The surface we are looking at is a stretch of beta strands, bordered by loops and a helix, where aromatic side chains lie among several glutamates. It belongs to the [ribosomal protein bS18]-alanine N-acetyltransferase of Absicoccus, and a nanobody covers it with its three binding loops, CDR1, CDR2 and CDR3.

Here is the target: MMLVDDKKANVLANFESQCFLDAWTKEQIESEFQNNPFFHAWMTKEGYAFVWEAYEQAELVRIGILPTYRKQGYAHRLLIECMVHAKQAGCETMTLEVRVSNIPAIRLYEMCGFIKSHCSKHHYQDGEDAWIMICEL

And here is the starting nanobody: QVQLVESGGGLVRPGGSLRLSCAASGSISRFLLMGWYRQAPGKQRELVARIFHVGIITYADSVKGRFTISRDNAKNAVYLQMNSLKPEDTAVYYCNAVSGGPTFKDYWGQGTQVTVSS

Predicted structure:
């Protein structure tokens, strides 16, 4: 079982710190479990994901693979698991945001059935645009 | 700090029309979804319609075919066109918006009164 609850917040924060410079803290992760009715988290030996399942639509908020496990298909497997769970929960689509410069991530998402929906201009704090991508589930 | 500001409520005869508007003020990147709820005196607040930023829409059964929700993502605004109004549509209508990730925020407007009366 990959789906986890707030008891794994410390481990998820550790995974975050290995994957992102602006990593979420344990407290931020705990707050999402406590205050966000849409929040779900996955954890495996190799990585993790955060998804919001909001009525008819899911949003992939975060996905990370620990450095030693990258480029071995684990992100694809984890994302498929997230999509299957969202479909079973009644979601009809999944959306995500990705930096327009993040070509490897865009290719992964396209392999999972996501297509570009539109560009969100100046989406990130440094001024970079985002692709908003969508997949039917 | 984000605030939702509703407008367009009022008094109308049965069969008439109104258009509600809701716009976000303050510093915000985008909303995952926006919608309208309503509450009549002595009743629970109920969904009227919601719309996701990618255009997926859900209506309450009681308003299907009469009400149309739309949004303007650039303005962070949502609209509700209400046609063929009935006395049972009388309620305070509230705008709702949910932030996009990463941090969950749930916003509500102050409400605007819609009264349908002969």
């Amino acid at each position: 079982m990959m789906l986890v609850d707030d008891k794994k917040a410390n481990v998820l924060a550790n995974f975050e710190s290995q994957c992102f410079l602006d990593a979420w803290t344990k407290e931020q992760i705990e707050s999402e479990f406590q205050n966000n009715p849409f929040f779900h988290a996955w954890m495996t030996k190799e990585g993790y994901a955060f998804v919001w399942e909001a009525y008819e639509q899911a949003e992939l908020v975060r996905i990370g693979i620990l450095p030693t496990y990258r480029k071995q298909g684990y992100a694809h497997r984890l994302l498929i698991e997230c999509m299957v769970h969202a479909k079973q929960a009644g979601c009809e689509t999944m959306t995500l945001e990705v930096r327009v410069s993040n070509i490897p991530a865009i290719r992964l998402y396209e392999m999972c059935g996501f297509i570009k929906s539109h560009c969100s201009k100046h989406h990130y704090q440094d001024g970079e645009d985002a692709w908003i991508m969508i997949c039917e589930l | 700090q984000v605030q939702l500001v509703e407008s367009g409520g009022g008094l109308v005869r049965p069969g008439g029309s109104l258009r509600l508007s809701c716009a976000a003020s303050g510093s915000i990147s985008r909303f995952l979804l926006m919608g309208w709820y309503r509450q009549a005196p002595g009743k629970q607040r109920e969904l009227v319609a919601r719309i996701f930023h990618v255009g997926i829409i859900t209506y309450a059964d009681s308003v299907k075919g009469r009400f149309t929700i739309s949004r303007d993502n650039a303005k962070n605004a949502v609209y509700l066109q209400m046609n063929s109004l009935k006395p049972e549509d009388t309620a305070v209508y509230y705008c709702n918006a949910v932030s996009g990730g990463p941090t969950f925020k749930d916003y509500w407007g102050q409400g605007t009164q819609v009264t349908v009366s002969s």

All the structures and outcomes we will discuss are computed, and none has been measured. Residues are numbered sequentially along each chain, without an antibody numbering scheme. Each step makes one or more substitutions in the parent sequence, meaning the best design so far.

We begin with R50M in CDR2 and P102N in CDR3, and predicted affinity falls sharply. In the parent sequence, R50 lies against the target's Y55 and forms a salt bridge with its E56, while P102 rests on the target's W24. The variant cannot be placed reliably on the target. Losing either the charge or the rigid proline ring could be responsible, and we keep neither substitution.

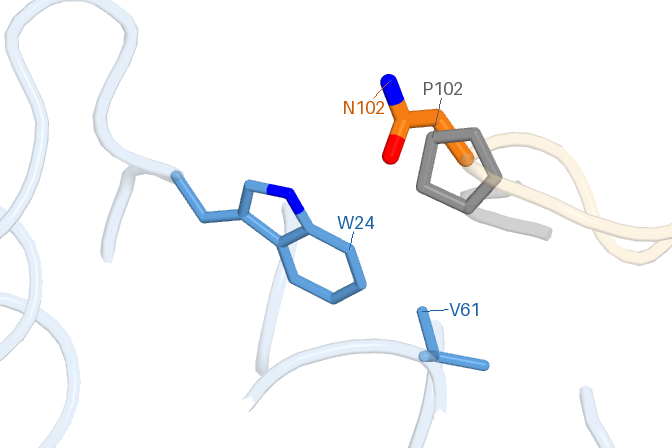
P102N near target W24 and V61, with the variant laid onto the parent's pose, the old side chain in gray, the new one in orange and target residues in blue. Throughout, dashed lines are the polar contacts of just the one model drawn; the discussion ignores those that don't recur across predictions.

With T58R, in CDR2, predicted affinity rises. The threonine hydrogen-bonds to the target's E56, whereas arginine packs against that glutamate and forms a salt bridge with it. The binder's F52 loses its own contact with E56, but the added charge pairing seems to outweigh that. R58 joins the parent sequence.

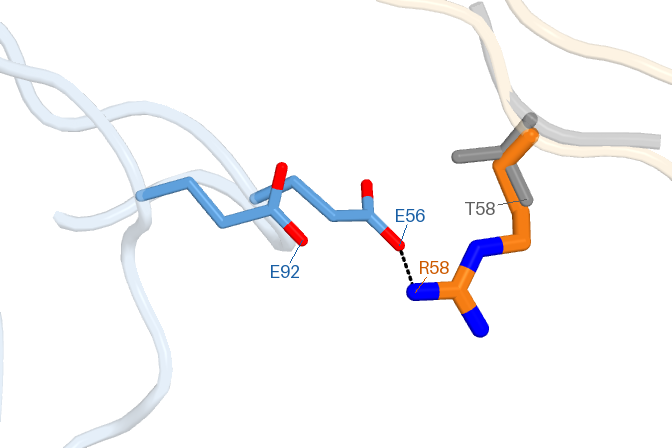
T58R beside the target's E56 and E92.

Next is S99L in CDR3, which is expected to make a weaker binder. Serine and leucine alike only graze the target's W52. Elsewhere, binder H53 gains a hydrogen bond to target E97, and binder V54 reaches target I132, so the contacts do not explain the decline. We keep the serine.

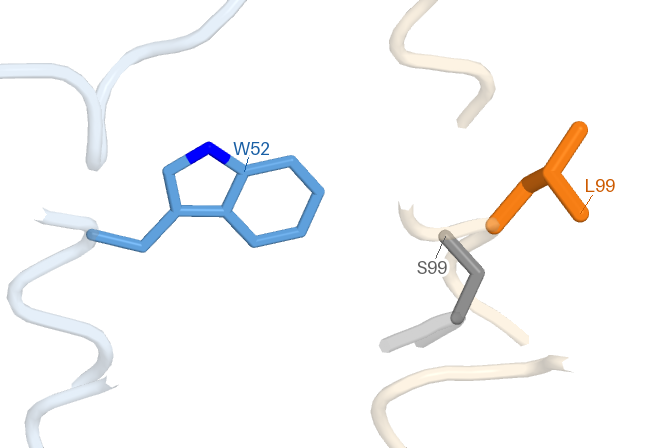
S99L near the target's W52.

G100T and G101P come together in CDR3, and predicted affinity goes up. Position 100 hardly meets the target either way, but proline at 101 settles against target W52, E59 and V61, which glycine only brushed. Better packing and a stiffer loop are plausible reasons, though this step cannot divide the credit. Both substitutions go forward.

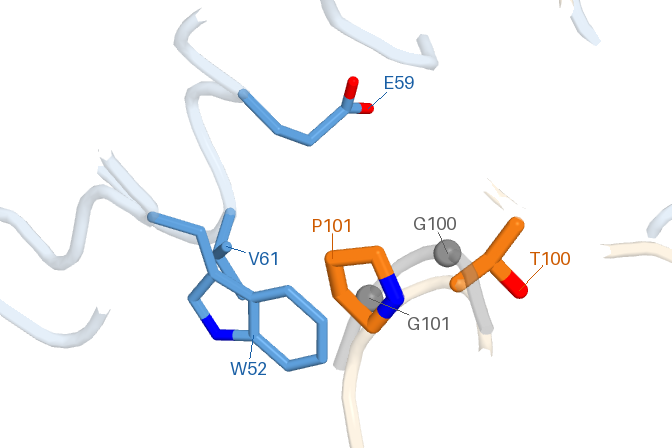
G100T and G101P with the target's W52, E59 and V61.

Pairing R30K in CDR1 with P101T in CDR3 lowers predicted affinity. Lysine keeps the arginine's hydrogen bond to target H123 and adds one to target S120. Threonine still meets the target's W52 and V61 but loses E59. The cost may lie at either position, and the parent sequence stands.

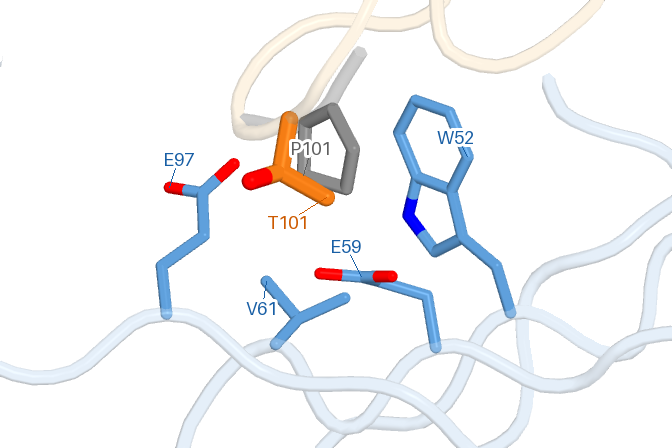
P101T among the target's W52, E59, V61 and E97.

Now take R50V in CDR2 with F104M in CDR3: this is expected to be a much weaker binder. In the parent sequence, F104 nestles among target N36, P37, F38 and W52, and its backbone hydrogen-bonds to target E32. The variant has no trustworthy pose, perhaps because it gives up both that aromatic ring and the charge R50 offers target E56. We set it aside.

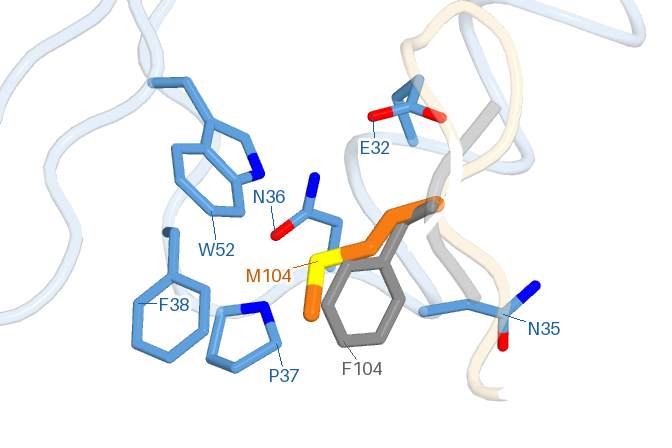
F104M with the target's E32, N35, N36, P37, F38 and W52.

The next step is R30G alone, in CDR1, and predicted affinity drops steeply. The hydrogen bond to target H123 disappears, and glycine makes no lasting contact. Some contacts appear elsewhere, including binder L32 on target F38, but the binder's I56 leaves target T93, its P101 leaves target E59, and its R58 loses the salt bridge to target E56. This suggests that R30, which we retain, helps seat the whole nanobody.

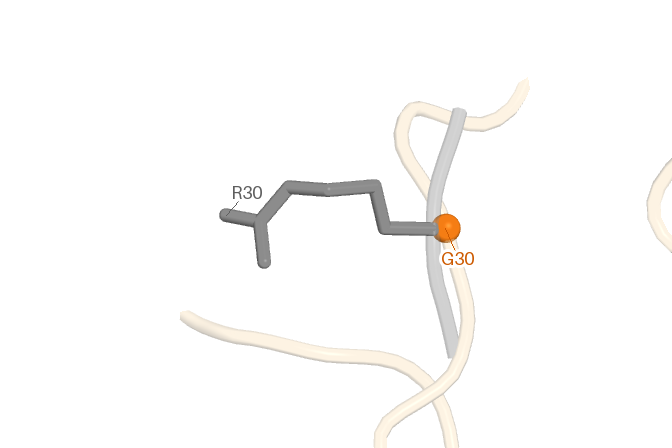
R30G, with the old binder laid onto the new pose and no target residue close enough to draw.

When F52Y and R58T in CDR2 are combined with V98G in CDR3, predicted affinity falls a long way. Tyrosine adds hydrogen bonds to the target's A54 and E56. Threonine also hydrogen-bonds to E56, but gives up the salt bridges R58 now makes with target E56 and E92, and glycine loses the valine's packing on target F38. Those losses may outweigh the new bonds, and none of these substitutions is kept.

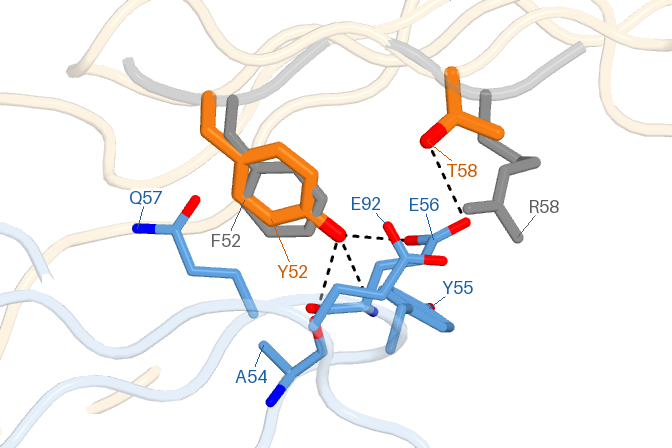
F52Y and R58T with the target's A54, Y55, E56, Q57 and E92.

S99V, T100L and T103F, all in CDR3, are expected to give a stronger binder. Positions 99 and 100 stay at the fringe of the interface. At 103, threonine scarcely reaches the target, while phenylalanine lies against its W24, Q28 and E32. That newly covered surface is a reasonable explanation, although the other substitutions may help shape the loop. All three enter the parent sequence.

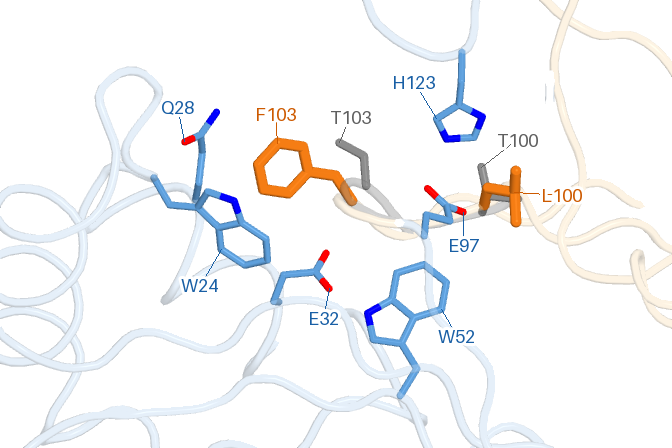
T103F and T100L with the target's W24, Q28, E32, W52, E97 and H123.

Staying in CDR3, P101L brings a large fall in predicted affinity. Leucine holds none of the proline's contacts with target W52, E59 and V61. Binder L100 moves onto W52, while binder P102 comes away from target W24. Hydrophobicity alone is apparently insufficient here, and the loop may depend on proline's compact, constrained shape. Proline stays.

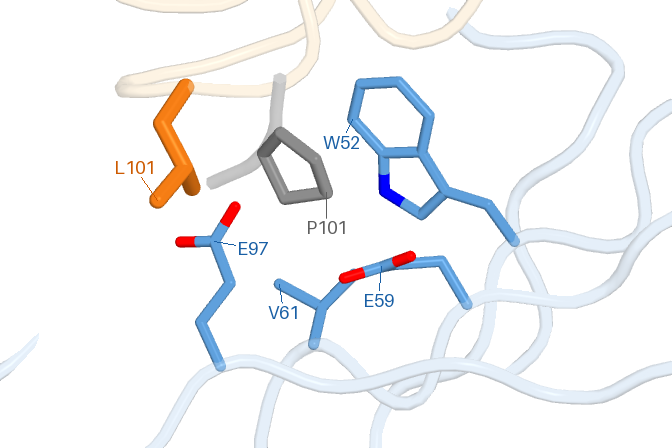
P101L near the target's W52, E59, V61 and E97.

With V98N, also in CDR3, we expect a weaker binder. Asparagine sits against the target's F38 just as valine does, so the contacts alone show no cause. A polar amide probably pays more to shed water beside an aromatic ring, and we keep the valine.

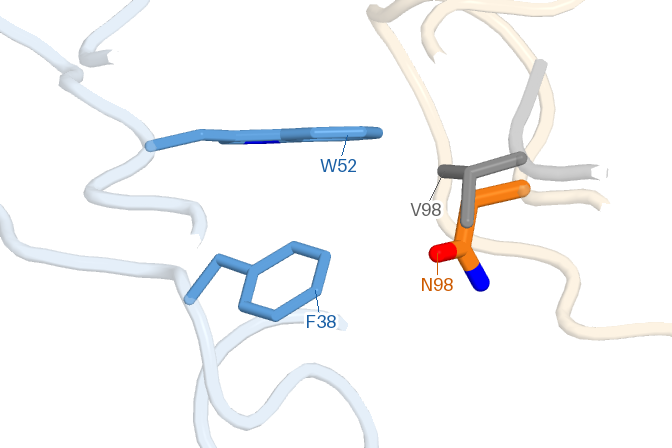
V98N beside the target's F38 and W52.

R30Q in CDR1 arrives with V98D and F104N in CDR3, and predicted affinity plunges. In the parent sequence, R30 now hydrogen-bonds to the backbone of target K121 and leans on target H123, while V98 and F104 both touch target F38. No dependable pose emerges for the variant. Polar groups are probably poor partners for that aromatic patch, though the loss of arginine may also count. Nothing carries forward.

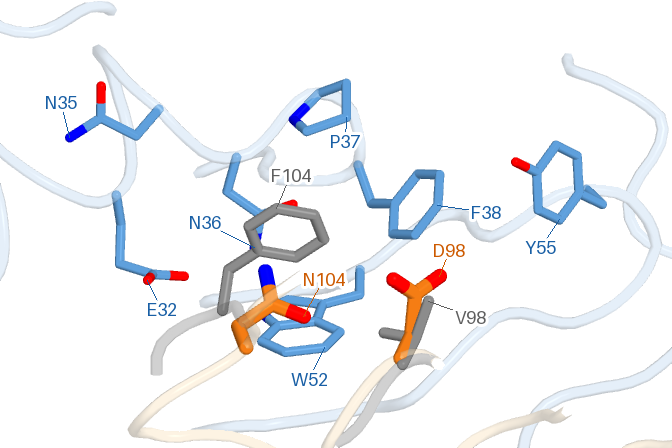
F104N and V98D near target N36, P37, F38, W52 and Y55, with the variant laid onto the parent's pose.

For R30S on its own, in CDR1, predicted affinity falls. Serine has no stable hold on target K121 or H123. Binder F52 picks up target E56 and binder F104 picks up target N35, but the salt bridge from binder R58 to E56 is lost, as it was with glycine. Again the long side chain seems to matter beyond its own contacts, and R30 remains.

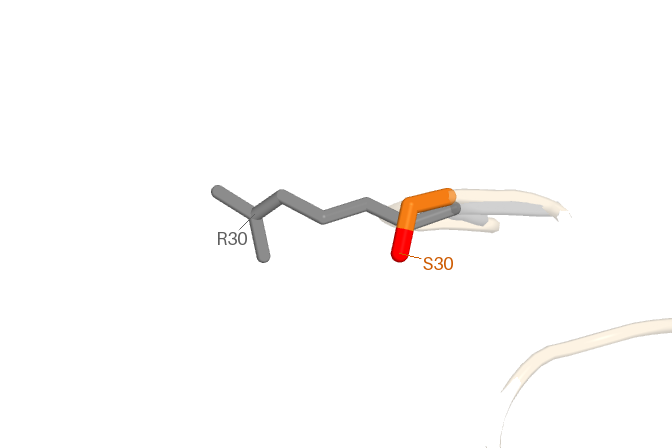
R30S, with the old binder superposed on the new pose and no target residue near enough to show.

P101R with F104L, both in CDR3, is expected to bind far more weakly. Arginine trades the proline's packing for a salt bridge with target E32. Leucine keeps target P37 and F38 and makes a backbone hydrogen bond with N35, but loses N36 and W52. The binder's P102 and F103 also leave target W24, and its V98 leaves F38. The new charge pair apparently cannot repay such disruption, so we discard the variant.

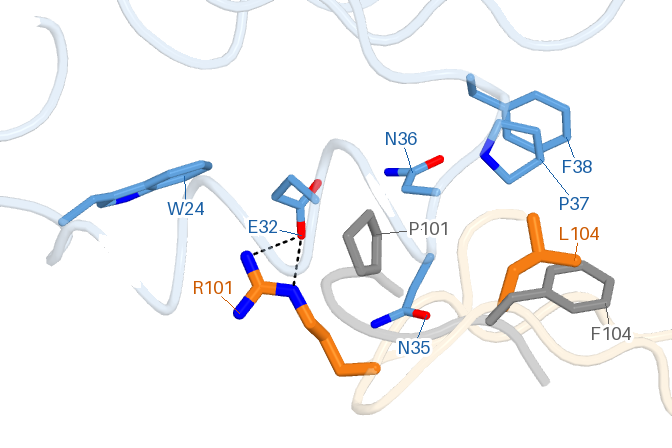
F104L and P101R near target W24, E32, N35, P37 and F38, with the old binder laid onto the new pose.

Then come F103L and F104T in CDR3, and predicted affinity is much lower. Leucine only skims target E32, losing W24 and Q28. Threonine hydrogen-bonds to E32 and still meets target N36 and W52, but misses P37 and F38. Binder P101 also slips off target E59. Smaller side chains seem unable to cover what the rings cover, and both phenylalanines stay.

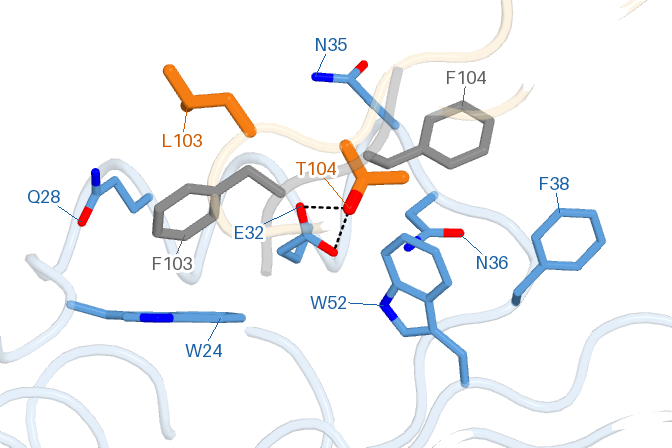
F103L and F104T with the target's W24, Q28, E32, N36, F38 and W52.

In CDR2, R50F and F52N together send predicted affinity sharply down. Phenylalanine at 50 rests on target Y55 and Q57 but cannot pair with the charge of E56. Asparagine hydrogen-bonds to target Q57 in place of packing there and on A54. Both the missing charge and the missing ring at 52 could contribute, and the parent sequence is unchanged.

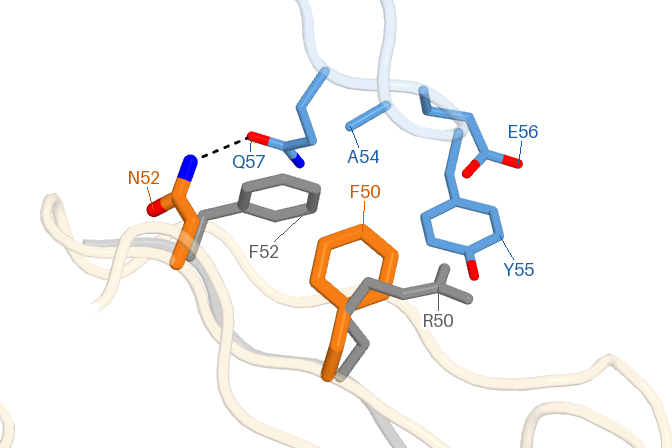
R50F and F52N with the target's A54, Y55, E56 and Q57.

R50W in CDR2 with L100Y in CDR3 is expected to be a far weaker binder. Tryptophan keeps the contact with target Y55 but loses the salt bridge to E56. Tyrosine reaches further than leucine, packing on target E59 and E97 and hydrogen-bonding to E59. The lost charge is a likely cause, since every replacement of R50 shares it, but none was tested alone. We keep the parent sequence.

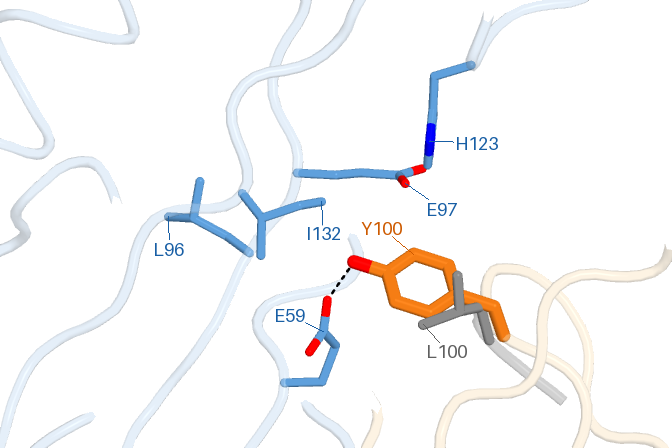
L100Y among the target's E59, L96, E97, H123 and I132.

The best design overall therefore carries T58R, S99V, G100L, G101P and T103F, and is expected to be a much stronger binder than the starting nanobody, with a confidently modelled interface.

Its sequence is: QVQLVESGGGLVRPGGSLRLSCAASGSISRFLLMGWYRQAPGKQRELVARIFHVGIIRYADSVKGRFTISRDNAKNAVYLQMNSLKPEDTAVYYCNAVVLPPFFKDYWGQGTQVTVSS

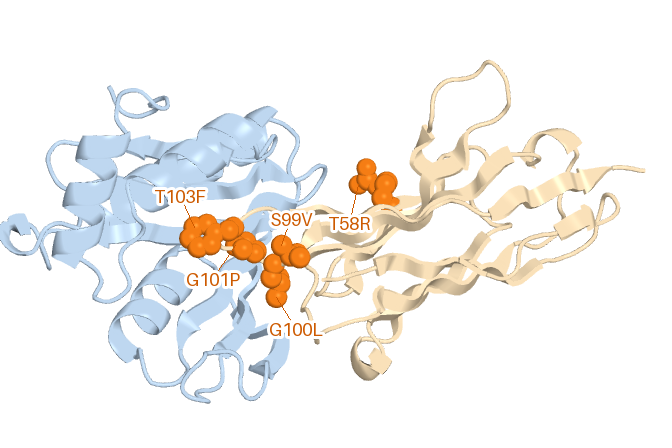
The final complex, with the target in pale blue, the binder in pale orange and side chains that differ from the start as orange spheres.

So what does this target want? In CDR2, the predictions favor positive charge facing the target's E56: arginine at 50, which also lies on target Y55, and arginine at 58, which also reaches target E92. In CDR1, they favor a long arginine at 30, extending to target K121 and H123.

In CDR3, they favor a shaped, nonpolar surface: valine at 98 on target F38, proline at 101 over target W52, E59 and V61, and phenylalanines at 103 and 104, the first beside target W24 and the second among target P37, F38 and W52. The support for R50 and both phenylalanines comes only from combined substitutions, so it is less direct.

The predictions argue against shortening the binder's residue 30, removing the CDR2 charges, replacing P101, or putting small or polar side chains at 98 and 104. In these models, an extra hydrogen bond is a poor trade for established packing or a salt bridge to the target's E56.